User: Which surface of the target, a transposase, does this antibody Fv cover?

Target sequence: MLRFANDLRVYLYREPVDFRCGINTLAVLVEESMRLDPLAGAVYAFRNRKCDRIKLLLYERTGFWLLLRRLEEDRFVWPRRDEDVIELTTQQLHWLLDGIDIDALRRHPARHYEHAG

Starting design: VH: EVQLVQSGAEVKKPGASVKVSCKASGYTFTRHRMHWVRQAPGQGLEWIGGIRAALDYTKYRQKFQGRVTMTADTSTSTVYMELSSLRSEDTAVYYCAREGLGPDPRYRTYYFDVWGQGTLVTVSS VL: DVQVTQSPSSLSASVGDRVTITCRSSQSLQLGKGINLLSWYLHKPGKAPQLLIYEASNRASGVPDRFSGSGSGTDFTLTISSLQPEDFATYYCMQGQFSPLTFGQGTKVEIK

Folding the sequences together gives this model.
């Protein structure tokens, strides 16, 4: 199900969230804490405290998708940045979902912080 | 083509409640936040609160917290504002206003691109 | 609450005049790089308010190009380059960066 267009915007929330939260609570978090629009068709990524689960929130056409991925033996390696909201490329999201350390693969971060809003 | 049509004028006594409706047409109702703004006689504009119908999420100015309730009916594309325990200083024209999306839809913005015609609420003994 | 203060409170002008209205915020209205959450509205008695400018400098759809907005941070300006008969109204700025949303007190533009 994780097939993304090249122009997809991906935003990570740096801090853990309570994974008892459903679609509406996470969408309000996007709106109030991330200062982004949960209905804009971007992907919003959240982790639990243990970082063995990720939730992806996406609005598509007339509804929300909430996708949960659980690693059985490993943990996701969350980016170690100062911003509360981290923009990723589609490729970086795929690496994150595979448990890869995105920061270890980065050669030149200048492009990403040049577009920080 | 985008329109917000409000219910008619109301006359109320102190202590009563009023419920004003705002029917939207010409756009995807759930895509935009809706706000309520009032203007008392001789006064400027005052924001009351807003609602995101898609999330059933409301936010009110603190002075109205506990007296205002905003609801939405997505099947009729209508937002309601109910104000209770009315006082004479609540006499005002009440407007619904649609929040615009801005040129970069990724960011939440606060500006009102379409307004209803206004509803006069008069509170008098 | 973030205060937004307009100047002047009123002015008299003739058709064809250049009119400038300022709005000053008690806090910066900048959201990230280059976005300033200030909007301008025109309001005539008995009519609904009408959006003129959003995000400090963007003209709303259908608004004539004689209206322009400028400024950043705490200081913002609405300019009407050549006043027309339909422009006599009260003008309001509104800040959208902080809750609660707050309007300036208004500037009444009257015919001389």
């Amino acid at each position: 199900m994780l097939r993304f267009a090249n122009d997809l915007r991906v935003y990570l929330y740096r801090e853990p969230v309570d994974f008892r939260c459903g679609i509406n609570t996470l969408a309000v978090l996007v709106e109030e804490s991330m200062r982004l629009d949960p209905l804009a068709g971007a992907v919003y990524a959240f982790r639990n405290r243990k970082c063995d689960r990720i939730k992806l929130l996406l609005y598509e056409r007339t509804g929300f998708w909430l996708l949960l991925r659980r690693l059985e033996e490993d943990r996701f390696v969350w980016p170690r940045r100062d911003e509360d909201v981290i923009e990723l490329t589609t490729q970086q999201l795929h690496w994150l979902l595979d448990g890869i350390d995105i920061d270890a693969l980065r050669r030149h971060p200048a492009r990403h912080y040049e577009h920080a809003g | 083509e985008v329109q917000l049509v409000q219910s008619g004028a109301e006359v109320k006594k102190p202590g009563a409640s009023v419920k004003v409706s705002c029917k939207a047409s010409g756009y995807t109702f759930t895509r935009h936040r809706m706000h309520w703004v009032r203007q008392a006689p001789g006064q400027g504009l005052e924001w009351i609160g807003g609602i995101r119908a898609a999330l059933d999420y409301t936010k009110y100015r603190q002075k109205f917290q506990g007296r205002v309730t905003m609801t939405a009916d997505t099947s009729t594309s209508t937002v309601y504002m109910e104000l209770s325990s009315l006082r004479s200083e609540d006499t005002a024209v009440y407007y619904c206003a649609r929040e615009g999306l801005g040129p970069d839809p990724r960011y939440r913005t606060y500006y009102f691109d379409v307004w209803g015609q206004g509803t006069l609420v008069t509170v008098s003994s | 609450d973030v205060q937004v203060t307009q100047s002047p409170s009123s002015l008299s002008a003739s058709v064809g005049d250049r009119v400038t209205i300022t709005c000053r915020s008690s806090q910066s209205l900048q959201l990230g790089k280059g976005i300033n959450l200030l909007s301008w509205y025109l309001h005539k008695p008995g009519k609904a308010p009408q959006l003129l400018i959003y995000e400090a400098s963007n003209r709303a759809s259908g608004v004539p190009d004689r209206f322009s907005g400028s400024g950043s941070g705490t200081d913002f300006t609405l300019t009407i380059s050549s006043l027309q008969p339909e422009d006599f109204a009260t003008y309001y700025c509104m800040q959208g960066q902080f809750s609660p949303l707050t309007f300036g007190q208004g500037t009444k533009v009257e015919i001389k």

Model: It covers a helical stretch of the target bearing A27, V28, E31 and E32, the following loop from R35 to L39, and nearby R9 and F64. Numbering is sequential along each chain, and antibody residues are marked heavy or light. All structures and binding effects here are computed, with no experimental measurement behind them.

User: Up, down, or flat: predicted binding after heavy Y57F?

Model: Flat. Heavy Y57, in CDR-H2, rests against target V28 and E32 and hydrogen-bonds to E32. Phenylalanine keeps the packing but lacks the hydroxyl, which suggests that the hydrogen bond adds little. The starting design remains the baseline, the best so far, on which the next trial builds.

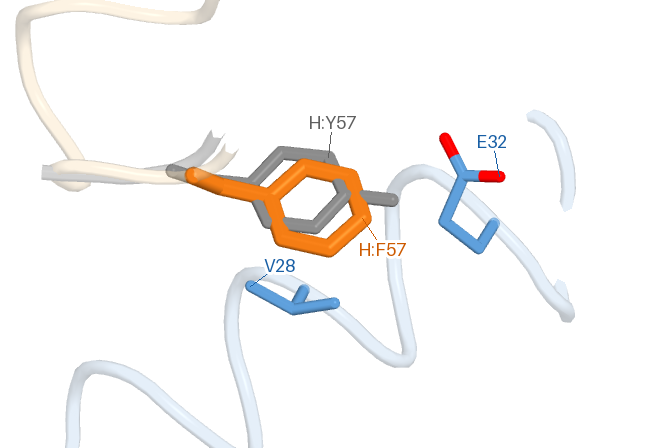
Heavy Y57F beside target V28 and E32, with the old side chain gray, the new one orange and target residues blue. Each close-up shows one of several predicted models, with close polar atoms joined by dashes; the text counts only contacts that most of the models share.

User: Which direction does the predicted affinity move with heavy Y57I?

Model: Sharply downward. The complex has no reliable predicted arrangement, so the new contacts cannot be read. Since phenylalanine is tolerated, a flat ring probably fits over target V28 and E32 in a way that branched isoleucine cannot. The edit is dropped.

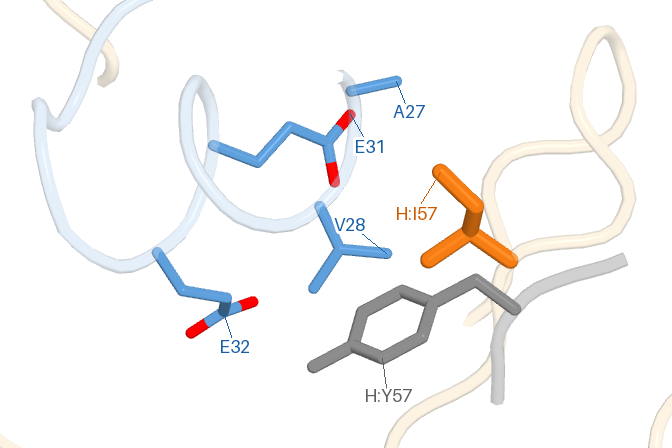
Heavy Y57I with target A27, V28, E31 and E32.

User: Should I expect heavy R31N + light Q97W to leave binding intact, or change it?

Model: Expect a change, much for the worse. In the baseline, heavy R31 in CDR-H1 forms a salt bridge with target D37 and lies against target L39, while light Q97 in CDR-L3 hydrogen-bonds to target R35. The variant's placement is too uncertain to show what replaces these, and neither edit can be blamed alone. Both are discarded.

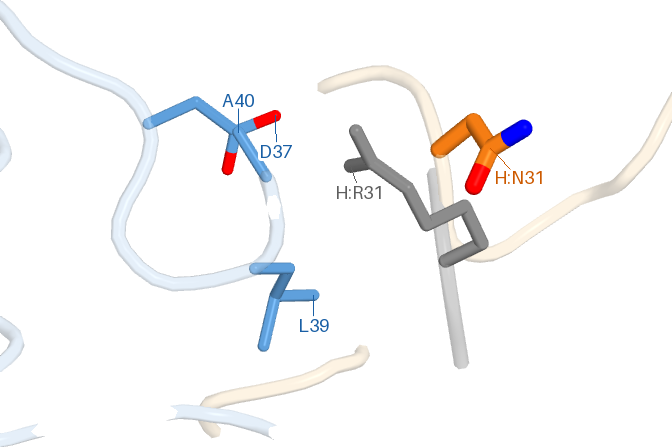
Heavy R31N with target D37, L39 and A40.

User: Hypothetically, would heavy R31N + heavy D56G make this antibody worse at binding or better?

Model: Far worse, by prediction. Heavy N31 makes no lasting contact, and heavy position 56 in CDR-H2 has none before or after. Heavy R108 loses its hydrogen bond to the target E31 backbone, although heavy Y110 and light L31 settle against target R35. Losing heavy R31 is a plausible cause, shared with the previous trial, but glycine could also loosen its loop. The baseline stands.

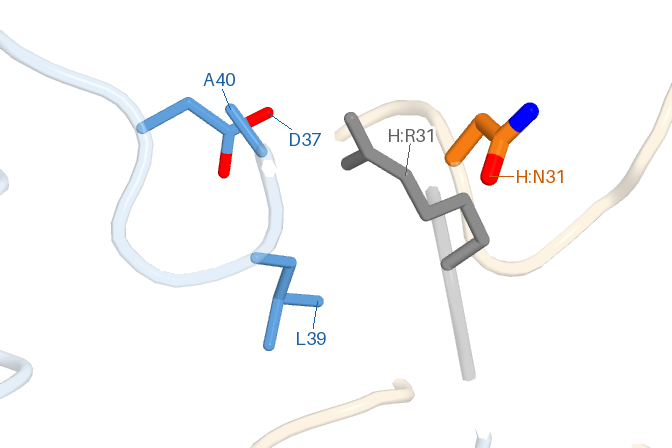
Heavy R31N near target D37, L39 and A40.

User: Is computed binding up, down, or flat after heavy R106Y?

Model: Up. Heavy R106, in CDR-H3, forms a salt bridge with target E87 but presses against the like charge of target R9. Tyrosine gives up that bridge, keeps the backbone hydrogen bond to target D37, and nestles among target R9, Y11, A40 and A42. Less repulsion and broader packing likely outweigh the losses, which include the bond from heavy R108 to the target E31 backbone. This becomes the baseline.

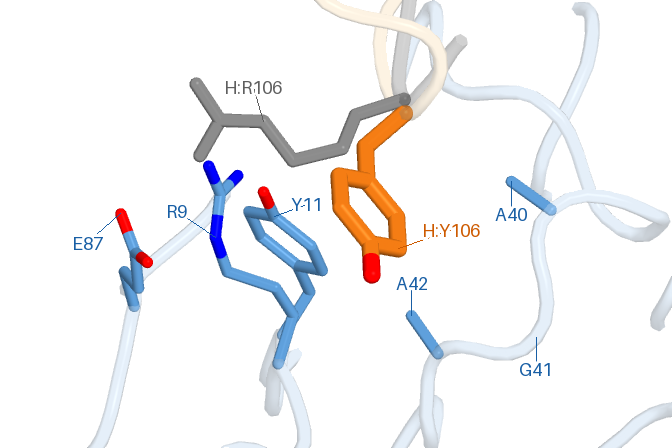
Heavy R106Y with target R9, Y11, A40, G41, A42 and E87.

User: Which way does the modelled affinity move with heavy L55V + heavy Y110H?

Model: Downward. Heavy L55, in CDR-H2, touches target A27 and F64. Valine keeps those and adds packing and a backbone hydrogen bond with target N24. In CDR-H3, heavy Y110 grazes target E31 and R35, whereas histidine has no stable contact, and heavy D104 loses a salt bridge with target R9. These mixed changes do not clearly explain the decline. Neither edit is kept.

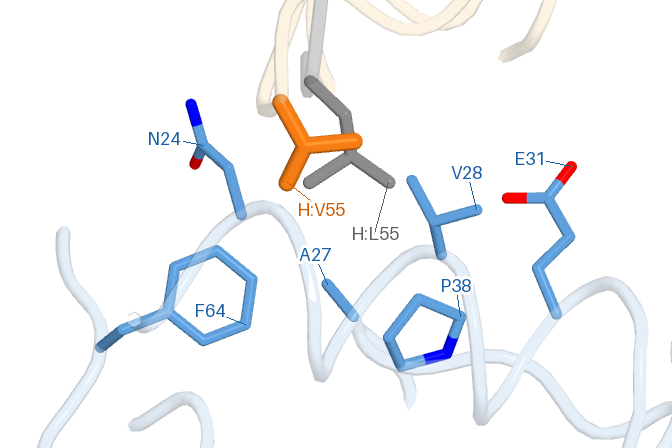
Heavy L55V with target N24, A27, V28, E31, P38 and F64.

User: Should I expect heavy L55F + light L37D to change binding, or leave it intact?

Model: Change it, for the better, the predictions say. Heavy F55 retains target A27 and F64, extends to N24, V28, E31 and P38, and makes a backbone hydrogen bond to N24. In CDR-L1, light L37 only brushes target R35, while aspartate forms a salt bridge with it. Heavy R108 and Y110 gain contacts, as heavy R52 and D104 lose some. Fuller packing and charge pairing may both help, but their shares cannot be separated. Both edits enter the baseline.

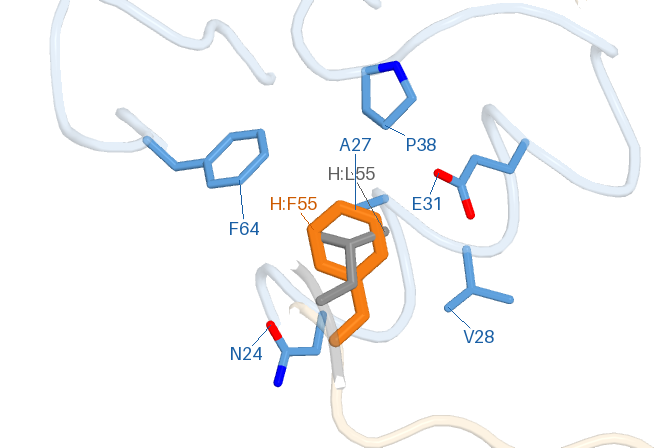
Heavy L55F with target N24, A27, V28, E31, P38 and F64.

User: Would heavy Y106Q + heavy T109R make predicted binding worse or better?

Model: Worse. Heavy Q106 still touches target R9 and Y11 and adds a hydrogen bond to Y11, but loses the tyrosine's contacts with target A40 and A42 and its backbone bond to target D37. Heavy position 109 only skims target R35 either way. The missing ring is a likely cause, though extra positive charge near target R35 may contribute. The baseline is unchanged.

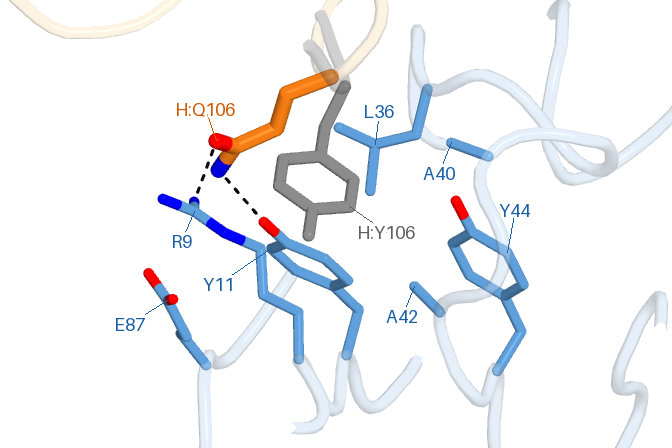
Heavy Y106Q with target R9, Y11, L36, A40, A42, Y44 and E87.

User: Up, down, or flat: expected binding after heavy R108N + heavy T109N?

Model: Down. In this baseline, heavy R108 in CDR-H3 hydrogen-bonds through its backbone to target R35 and forms a salt bridge with target D37. Asparagine instead bonds to the target L36 backbone and touches L36 and D37 without pairing charges. Heavy N109 makes no firm contact, and heavy Y110 and light L31 come off target R35. Gains elsewhere, including a bridge from heavy R52 to target D37, apparently fail to compensate. Both edits are set aside.

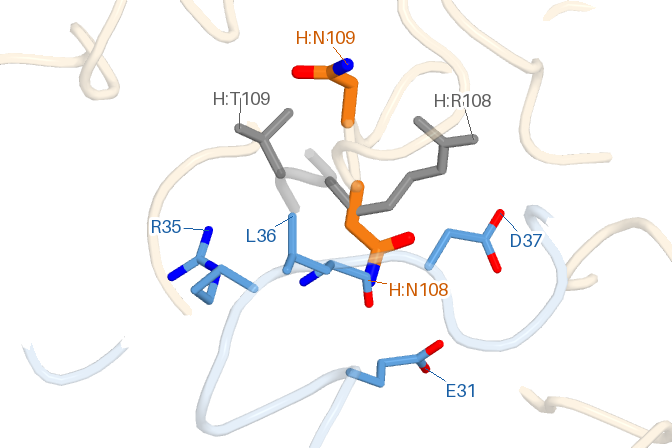
Heavy R108N + heavy T109N with target E31, R35, L36 and D37.

User: Which direction does computed affinity take with heavy Y107Q + light Q97E?

Model: Downward. Heavy Y107, in CDR-H3, covers target L36, whereas glutamine merely grazes target R35. Light E97 turns a hydrogen bond with target R35 into a salt bridge. Meanwhile, heavy Y106 loses its backbone bond to target D37, and heavy R33 its packing with target E31. Uncovering the leucine may cost more than the bridge returns, though neither edit is tested alone. The baseline holds.

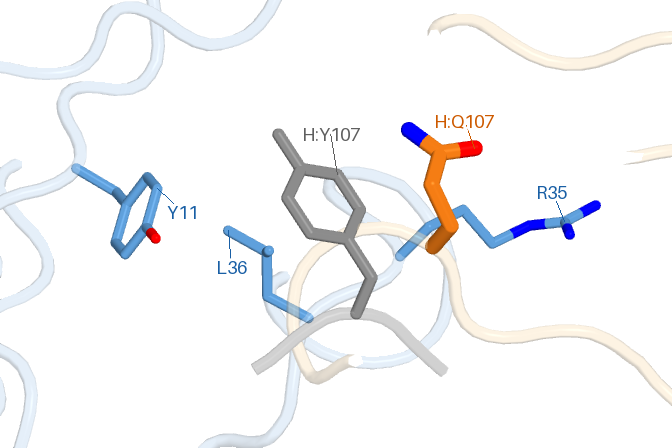
Heavy Y107Q with target Y11, R35 and L36.

User: Should I expect light G96D to leave binding intact, or change it?

Model: Expect a change for the worse. Light G96, in CDR-L3, hardly reaches target R35, and aspartate gains a salt bridge and a backbone hydrogen bond there. However, heavy Y106 loses target Y11 and A42, and heavy R33 stops leaning on target E31. Replacing glycine may shift the neighboring loops, so that a local gain costs packing elsewhere. Glycine stays.

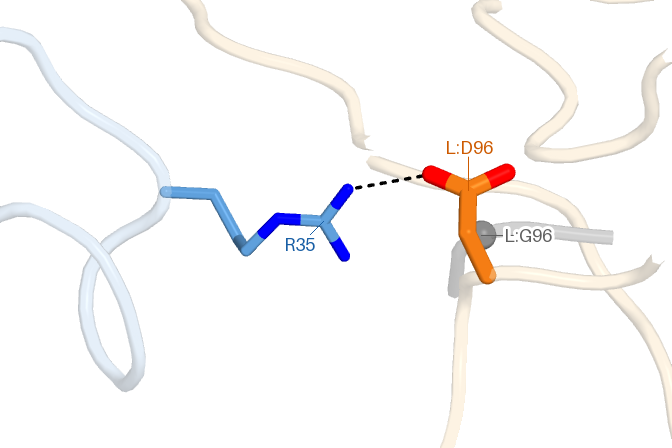
Light G96D with target R35.

User: Hypothetically, would heavy R31W make binding worse or better?

Model: Worse, as modelled. Arginine pairs with target D37 and rests on target L39, while tryptophan loses the salt bridge and scarcely meets L39. This single edit supports the inference that the site favors a long, positive side chain, which also fits the asparagine trials. Heavy R31 is retained.

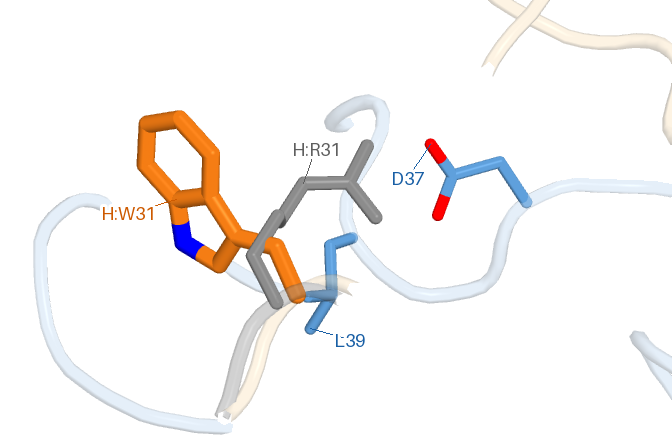
Heavy R31W with target D37 and L39.

User: Is predicted binding up, down, or flat after light L31E?

Model: Down. Light L31, in CDR-L1, lies against target R35, but glutamate makes only glancing contact and no salt bridge. Heavy R108 loses a backbone hydrogen bond to target R35, and contacts around heavy R52 rearrange. The edit seems to trade useful packing for an unpaired charge, and it is not carried forward.

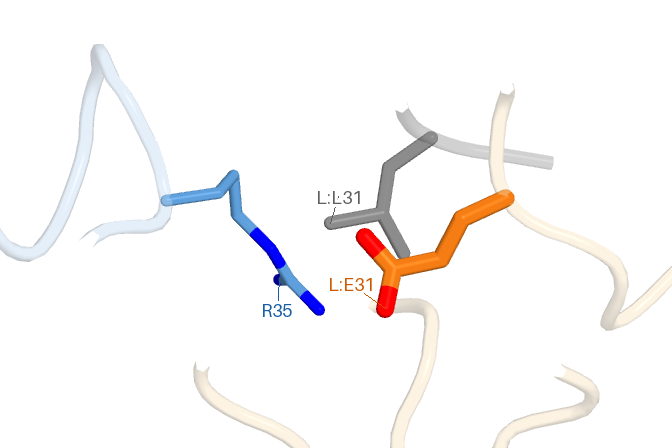
Light L31E with target R35.

User: Where does the modelled affinity move with heavy Y110R + heavy Y111F?

Model: Upward. Heavy Y110 hydrogen-bonds to target E32 and touches target R35. Arginine forms a salt bridge with E32, despite sitting near the positive R35. Heavy position 111, also in CDR-H3, has no persistent contact either way. Light Q97 gains a backbone bond to target R35, while heavy K59 loses its bridge to target E32, and heavy R33 and light L31 lose packing. The new bridge plausibly helps, but an indirect effect of heavy F111 cannot be excluded. Both edits join the baseline.

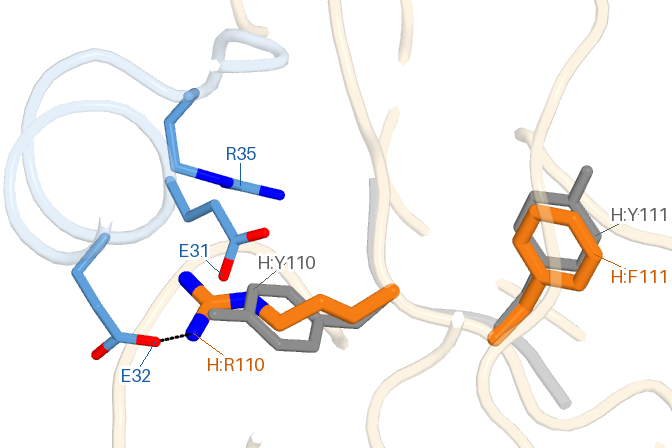
Heavy Y110R + heavy Y111F with target E31, E32 and R35.

User: Which design is best overall?

Model: The one carrying heavy L55F + heavy R106Y + heavy Y110R + heavy Y111F + light L37D. It is predicted to bind far better than the start, with a confidently modelled interface.

Final design: VH: EVQLVQSGAEVKKPGASVKVSCKASGYTFTRHRMHWVRQAPGQGLEWIGGIRAAFDYTKYRQKFQGRVTMTADTSTSTVYMELSSLRSEDTAVYYCAREGLGPDPYYRTRFFDVWGQGTLVTVSS VL: DVQVTQSPSSLSASVGDRVTITCRSSQSLQLGKGINDLSWYLHKPGKAPQLLIYEASNRASGVPDRFSGSGSGTDFTLTISSLQPEDFATYYCMQGQFSPLTFGQGTKVEIK

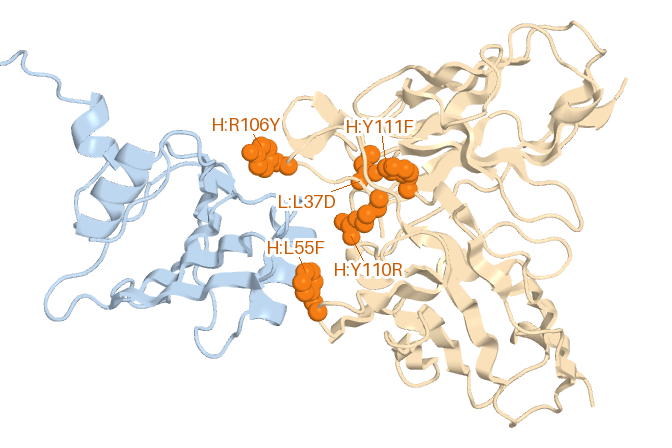
The whole final complex, with the target pale blue, the antibody pale orange and side chains that differ from the start as orange spheres.

User: What does this target want from a binder?

Model: The predictions favor aromatic rings on its nonpolar patches: heavy F55 over target A27, P38 and F64, tyrosine or phenylalanine at heavy 57 over target V28, heavy Y106 by target Y11, A40 and A42, and heavy Y107 on target L36.

Around these, they favor complementary charges. Heavy R31 and R108 meet target D37, and heavy R33, R52 and R110 engage the acidic patch of target E31 and E32. Target R35 takes a salt bridge from light D37 and hydrogen bonds from light Q97. Several of these preferences rest on paired edits or on contacts alone.

The predictions argue against replacing those rings with branched or polar side chains, removing the arginines facing target D37, or placing positive charge beside target R9. They also discourage further acids around target R35, where even a new salt bridge can come with lost packing elsewhere.